Changes to a nanobody designed against an EthD domain protein

The target was an EthD domain-containing protein from Herpotrichiellaceae.

Target sequence: MPYITMVAYPDTPTATFDEEYYVHKHLPMVFQQWEMYGLLDWKVIKFDKNPGDSRPYIAASYMTWNSAESFKTATATDSMVLMIEDLKNFSNIEPVFLNGSIIGSR

Starting nanobody, numbered sequentially along the chain: QVQLVESGGGLVQAGGSLRLSCAASGFTSGMDIYAWYRQAPGKEREWVAAIIRDSGATRYADSVKGRFTISRDNAKNTVYLQMNSLKPEDTAVYYCNVYRLFDGSSFKGYWGQGTQVTVSA

Co-folded model of the target and the binder:
Amino acid sequence: MPYITMVAYPDTPTATFDEEYYVHKHLPMVFQQWEMYGLLDWKVIKFDKNPGDSRPYIAASYMTWNSAESFKTATATDSMVLMIEDLKNFSNIEPVFLNGSIIGSR
Amino acid sequence: QVQLVESGGGLVQAGGSLRLSCAASGFTSGMDIYAWYRQAPGKEREWVAAIIRDSGATRYADSVKGRFTISRDNAKNTVYLQMNSLKPEDTAVYYCNVYRLFDGSSFKGYWGQGTQVTVSA
Repeated sequence: MPYITMVAYPDTPTATFDEEYYVHKHLPMVFQQWEMYGLLDWKVIKFDKNPGDSRPYIAASYMTWNSAESFKTATATDSMVLMIEDLKNFSNIEPVFLNGSIIGSR
Repeated sequence: QVQLVESGGGLVQAGGSLRLSCAASGFTSGMDIYAWYRQAPGKEREWVAAIIRDSGATRYADSVKGRFTISRDNAKNTVYLQMNSLKPEDTAVYYCNVYRLFDGSSFKGYWGQGTQVTVSA
């Protein structure tokens, strides 16, 4: 059963987020490390602001895994340390991790 | 409230050994990753070693690989850093760090107050 990881970066007054590094360096490295464990793809979403308002999140990644077990296996490896340490290279934000199964699609 | 308390620092001659401990308390759920960082005077804080709580998988900075060993006791929520073959350039304040992941909440890094390690020539 496909499994989803979303990593979302809150929009706060002091937030910094390097989109170019995230898309061209960070996510490619993540995919290189975890494709062998069943990471199938990734997407990065840059959120629009509502007129006159702030947005809750600047951006998020959306990663599809072939199973929850694949996700558990990958994140139990030392590569997880590498990904956490890479955070400082593109953001000062503590992200929100959301994980779950797809319960509907077309 | 989360608390991390480092201990085991001190003064040691080059070539000597020290063992650092970090006791974690105040957590209501599991911790995912323990890490050690260090900061020498006038320098940026640098990562030293990390261990994944559940799997025991470890990773080390190149500067300490082969000399330092990170370990943990999950029953005590304690992480250790065994430092062997110490060099003067290892002199720093050593900080314990814990990251919580994978419980559907915000990524949170928690830090201790640090313990001084001084290595004399």

All structures and shifts in binding described here were predicted by computation, and none was checked by measurement.

1. The first round introduced Y99F and G109S into the nanobody's CDR3, where Tyr99 packed against target Ile84 and Gly109 grazed target Glu94. The variant scored level with the starting design, which remained the template. Both contacts persisted, suggesting that the tyrosine hydroxyl contributed little at this stage.

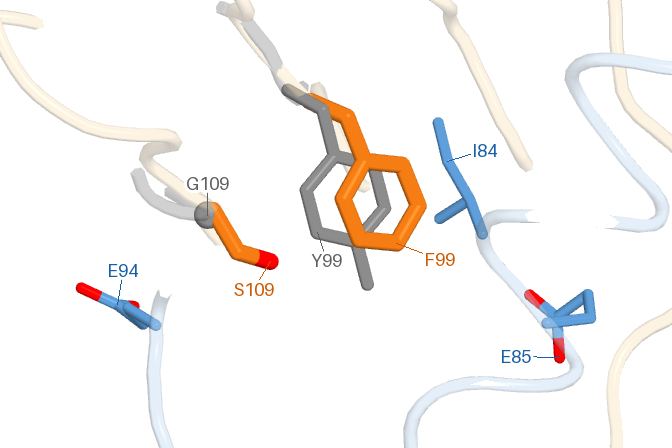
Y99F and G109S beside target Ile84, Glu85 and Glu94, with old side chains gray, new ones orange and target residues blue. Each close-up shows one of several predicted models, with close polar atoms joined by dashes; a bond that most other predictions lack is treated as absent in the text.

2. S106T and G109E replaced two CDR3 residues in light contact with the target, Ser106 at Pro95 and Val96, and Gly109 at Glu94. The modelled interaction got stronger, and this design became the template. Thr106 remained peripheral, but Glu109 formed a salt bridge with target Lys88, which also gained hydrogen bonds from binder Tyr37 and Tyr99. This polar network probably explained the gain, although neither change was tested alone.

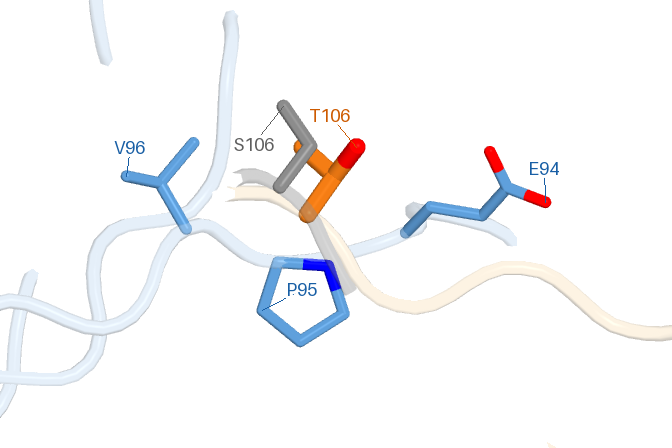
S106T near target Glu94, Pro95 and Val96.

3. In CDR1, M31R and I33L altered two residues that packed on target Met80. The variant underperformed in silico and was set aside. Arg31 hydrogen-bonded to the backbone of target Lys72 and touched Ala76, while Leu33 met the target's Val81 and Ile84. Uncovering Met80 may have been costly, as may the loss of both tyrosine bonds to target Lys88.

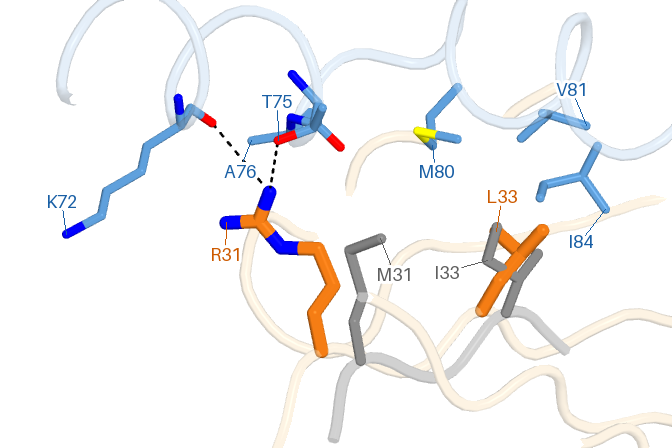
M31R and I33L with target Lys72, Ala76, Met80, Val81 and Ile84.

4. T58V in CDR2 accompanied G104D and T106I in CDR3. The original residues only brushed the target: Thr58 at Asp78, Gly104 at Phe97 and Leu98, and Thr106 at Pro95 and Val96. Predicted binding was essentially unchanged, and the template was kept. Val58 stayed marginal and the other two made no lasting contact, so these positions apparently carried little load in this template.

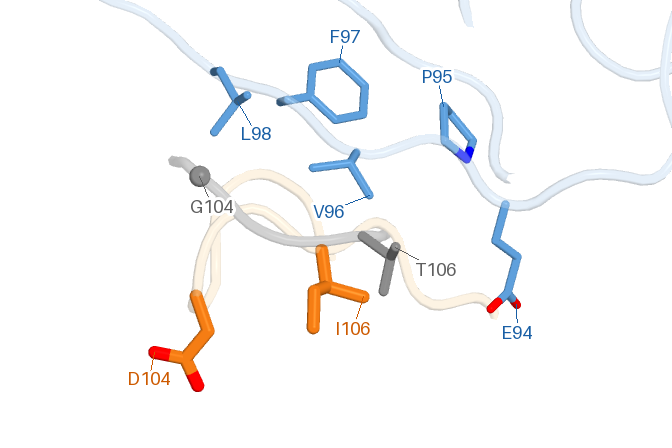
T106I and G104D along target residues Glu94 to Leu98.

5. This round combined S55E, Y99F and K108D. In CDR2, Ser55 touched target Ala76 and hydrogen-bonded to its backbone; in CDR3, Tyr99 contacted target Ile84 and Lys88, and Lys108 formed a salt bridge with target Glu94. The variant scored far below the template. It could not be placed reliably on the target, plausibly because two hydroxyl groups were removed and Asp108 would repel Glu94.

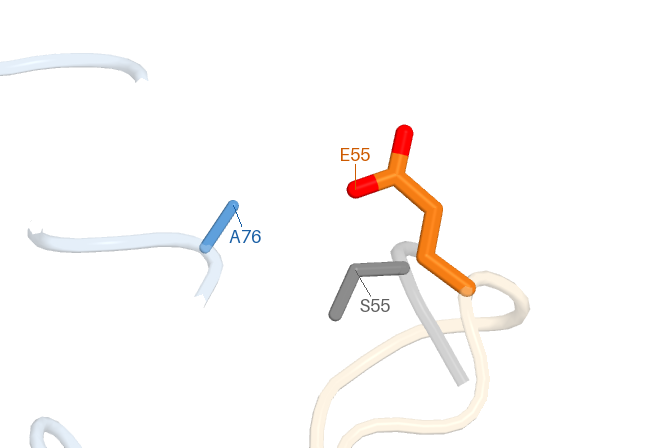
S55E beside target Ala76, with the variant laid onto the template's pose.

6. D103G and S105T lay in CDR3, where Asp103 had no stable contact and Ser105 shared a backbone hydrogen bond with target Phe97. The design performed about as well in silico, leaving the template in place. Gly103 remained unengaged, while Thr105 kept the bond and touched target Leu98. Such main-chain pairing can accommodate different side chains, which may explain the tolerance.

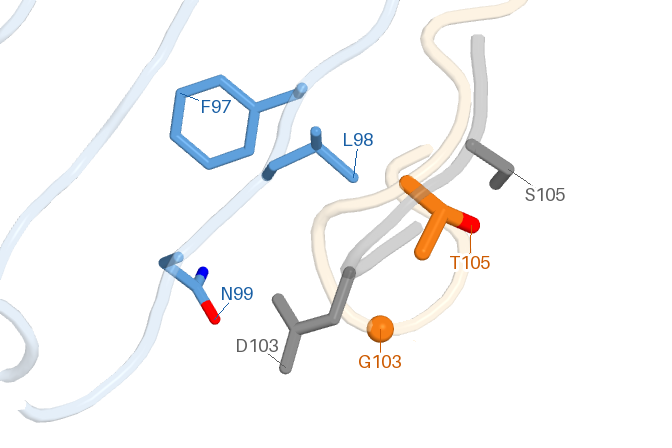
S105T and D103G near target Phe97, Leu98 and Asn99.

7. S55P and D103Q replaced the serine bonded to target Ala76 and the unengaged CDR3 aspartate. The result was expected to be a far weaker binder, and no dependable pose emerged. Since position 103 had accepted glycine, suspicion fell on proline, which lacks a hydroxyl and constrains the loop backbone.

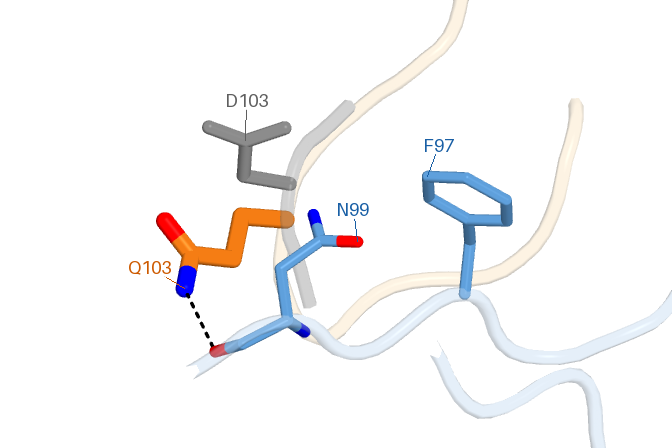
D103Q near target Phe97 and Asn99.

8. S55D and R59T both fell in CDR2. Ser55 bonded to target Ala76, while Arg59 formed a salt bridge with target Asp78 and lay against Val81 and Leu82. The modelled interaction got much weaker, and the binding geometry became uncertain. Threonine offers neither arginine's reach nor its charge, and Asp55 could not ordinarily donate a hydrogen bond; either might have been responsible.

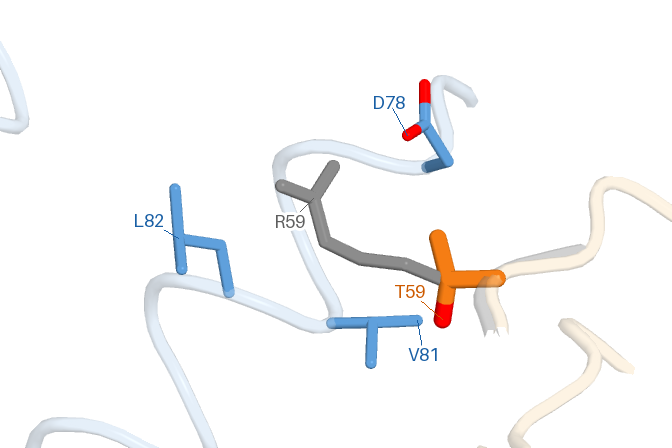
R59T with target Asp78, Val81 and Leu82, the variant laid onto the template's pose.

9. A50L in CDR2 was combined with F102Y and T106I in CDR3. Ala50 sat against target Val81, whereas Phe102 only skimmed target Phe97, and Thr106 the neighbouring Pro95 and Val96. The variant underperformed heavily in silico, yielding no trustworthy complex. T106I had been tolerated in round 4, so crowding of Val81 by leucine seemed likely, though Tyr102 could not be excluded.

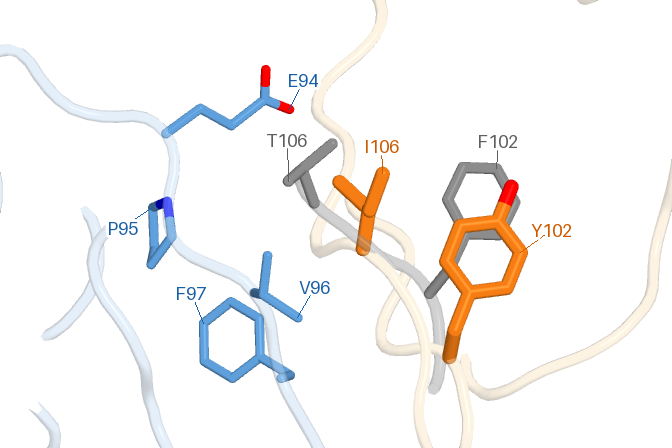
T106I and F102Y along target residues Glu94 to Phe97.

10. A50I and K108H changed the alanine facing target Val81 and the lysine paired with target Glu94. This design scored far below the template and lacked a well-defined pose. Isoleucine may have been too bulky for the space, and histidine, shorter than lysine and mostly neutral, would probably not sustain the salt bridge.

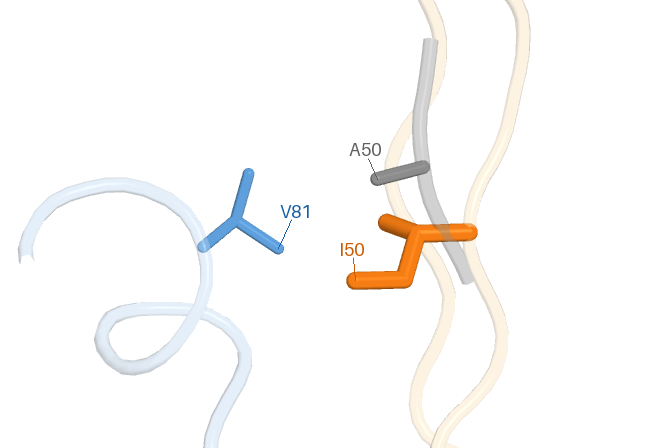
A50I beside target Val81.

11. S105V, F107L and K108R changed the CDR3 segment running along a target strand. Ser105 bonded to the backbone of target Phe97, Phe107 packed on the target's Leu87, Pro95 and Phe97, and Lys108 paired with its Glu94. The modelled interaction got much stronger, making this the new template. Val105 kept the backbone bond and added packing on target Val96. Leu107 lay against target Ile84, Pro95 and Phe97, forming a backbone bond with Pro95, while Arg108 both paired with and packed on Glu94. Together they probably fitted the strand more closely, although their contributions were not separated.

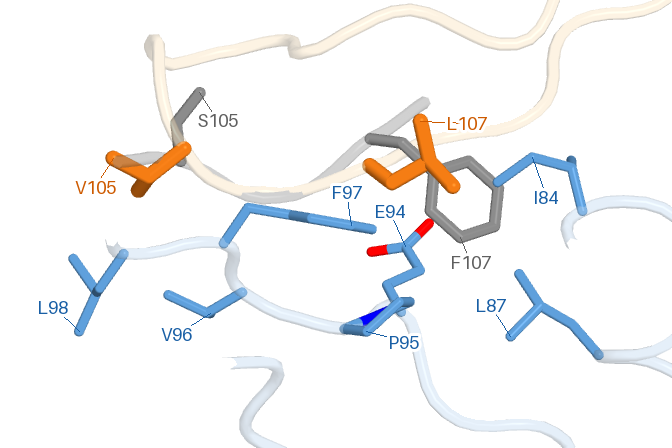
F107L and S105V with target Ile84, Leu87, Pro95, Val96 and Phe97.

12. M31F and R108E replaced the CDR1 methionine, now resting on target Phe97, and the arginine paired with target Glu94. A much weaker binder was predicted. Phe31 packed on target Met80 instead, Glu108 made no lasting contact, and binder Val105 left target Val96. As in round 5, an acid at position 108 probably repelled Glu94.

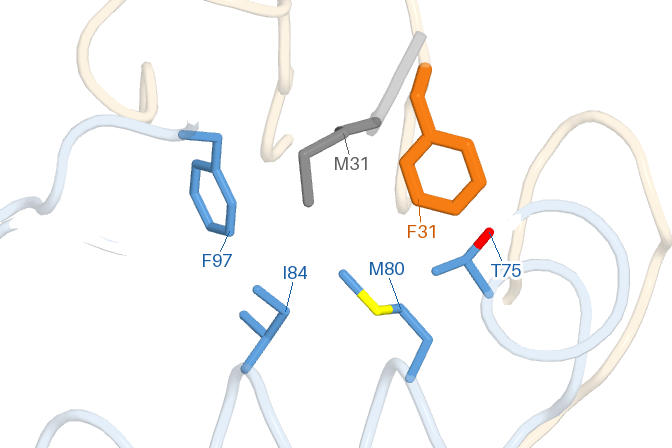
M31F among target Thr75, Met80, Ile84 and Phe97.

13. Next came I33L and Y99N. Ile33 packed on target Met80 and Ile84, while Tyr99 touched Ile84 and hydrogen-bonded to target Lys88. The design fell far below the template in silico. Leu33 again exchanged Met80 for target Val81, and Asn99 retained Ile84 but lost Lys88. Isoleucine's branching and tyrosine's length may both have mattered.

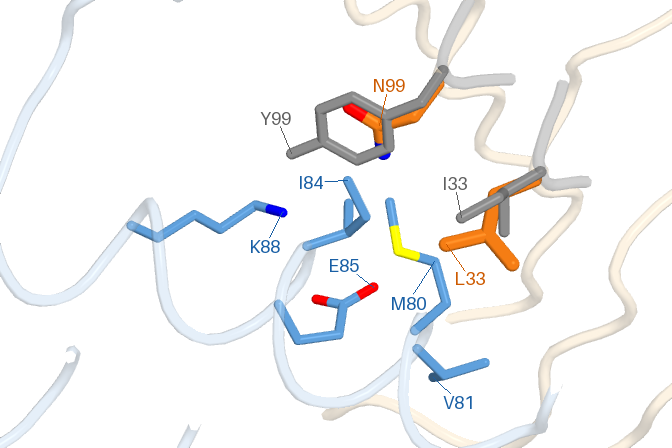
I33L and Y99N with target Met80, Val81, Ile84 and Lys88.

14. This round brought together S55K, R59I and L101R. Ser55 bonded to target Ala76, Arg59 engaged the target's Asp78, Val81 and Leu82, and Leu101 in CDR3 grazed its Phe97. The modelled interaction weakened sharply, with no credible placement. Loss of both polar CDR2 anchors was a likely cause, though a charge near Phe97 may have contributed.

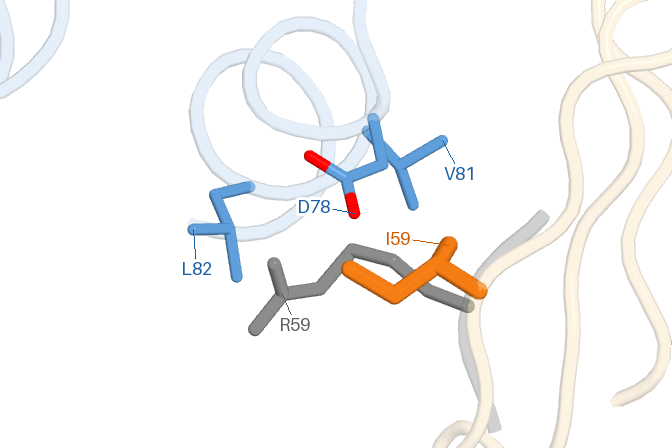
R59I beside target Asp78, Val81 and Leu82.

15. S55A and T106I removed two hydroxyl groups, from the serine bonded to target Ala76 and the threonine that now packed on target Glu94 and Val96. The variant scored far below the template. Ala55 lost steady contact, Ile106 only skimmed target Pro95 and Val96, and binder Val105 and Arg108 lost packing. The missing serine bond probably mattered, but T106I might also have cost more than it had in round 4.

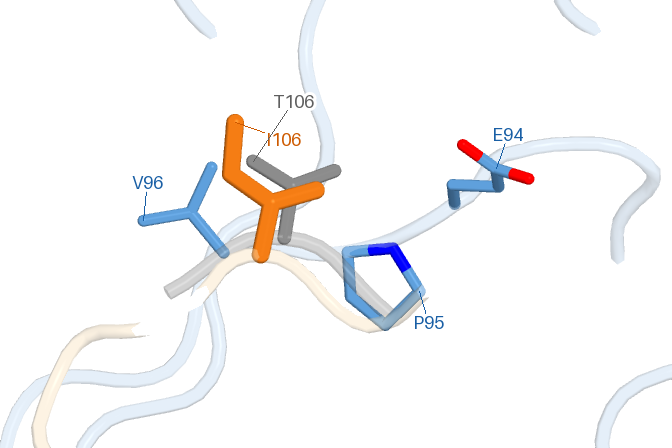
T106I near target Glu94, Pro95 and Val96.

16. R59N and L107F replaced the arginine spanning target Asp78, Val81 and Leu82, and the leucine nestled against target Ile84, Pro95 and Phe97. The design was expected to be a far weaker binder, and its pose was unresolved. Earlier templates had accommodated Phe107, which pointed towards the lost salt bridge with Asp78, without isolating it.

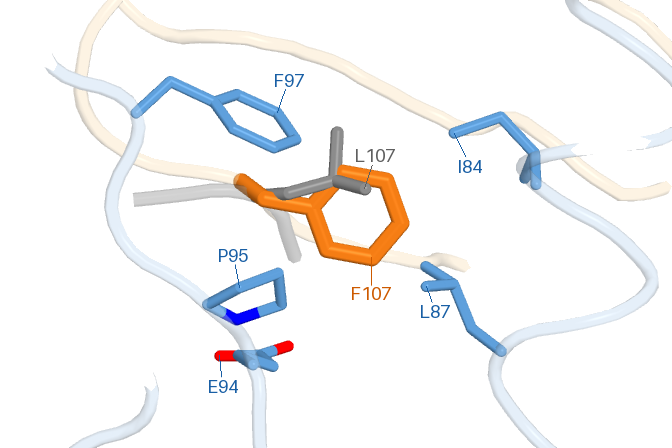
L107F with target Ile84, Leu87, Pro95 and Phe97.

The best design was the template from round 11, carrying S105V, S106T, F107L, K108R and G109E. It scored far above the starting nanobody, and its interface was predicted with confidence.

Final sequence: QVQLVESGGGLVQAGGSLRLSCAASGFTSGMDIYAWYRQAPGKEREWVAAIIRDSGATRYADSVKGRFTISRDNAKNTVYLQMNSLKPEDTAVYYCNVYRLFDGVTLREYWGQGTQVTVSA

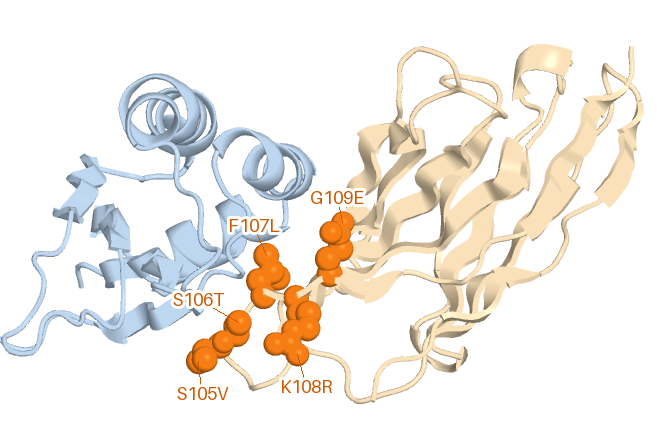
The final complex, with the target pale blue, the binder pale orange and side chains differing from the start as orange spheres.

The predictions favored a binder that gripped both the target's helical surface and its nearby strand. On the helical side, this meant isoleucine at binder position 33 against Met80 and Ile84, a small residue at 50 against Val81, serine at 55 for the Ala76 backbone, and arginine at 59 for Asp78. Framework Tyr37 and Trp47 held target Glu85, while binder Tyr99 and Glu109 engaged target Lys88. Along the strand, the preferred binder had aliphatic residues at 105 and 107, backbone-bonded to target Phe97 and Pro95, threonine between them, and a long positive side chain at 108 for Glu94. The predictions argued against bulk at 50, acids at 108, leucine at 33, and replacing Ser55 or Arg59, although each of these was tested only alongside other changes.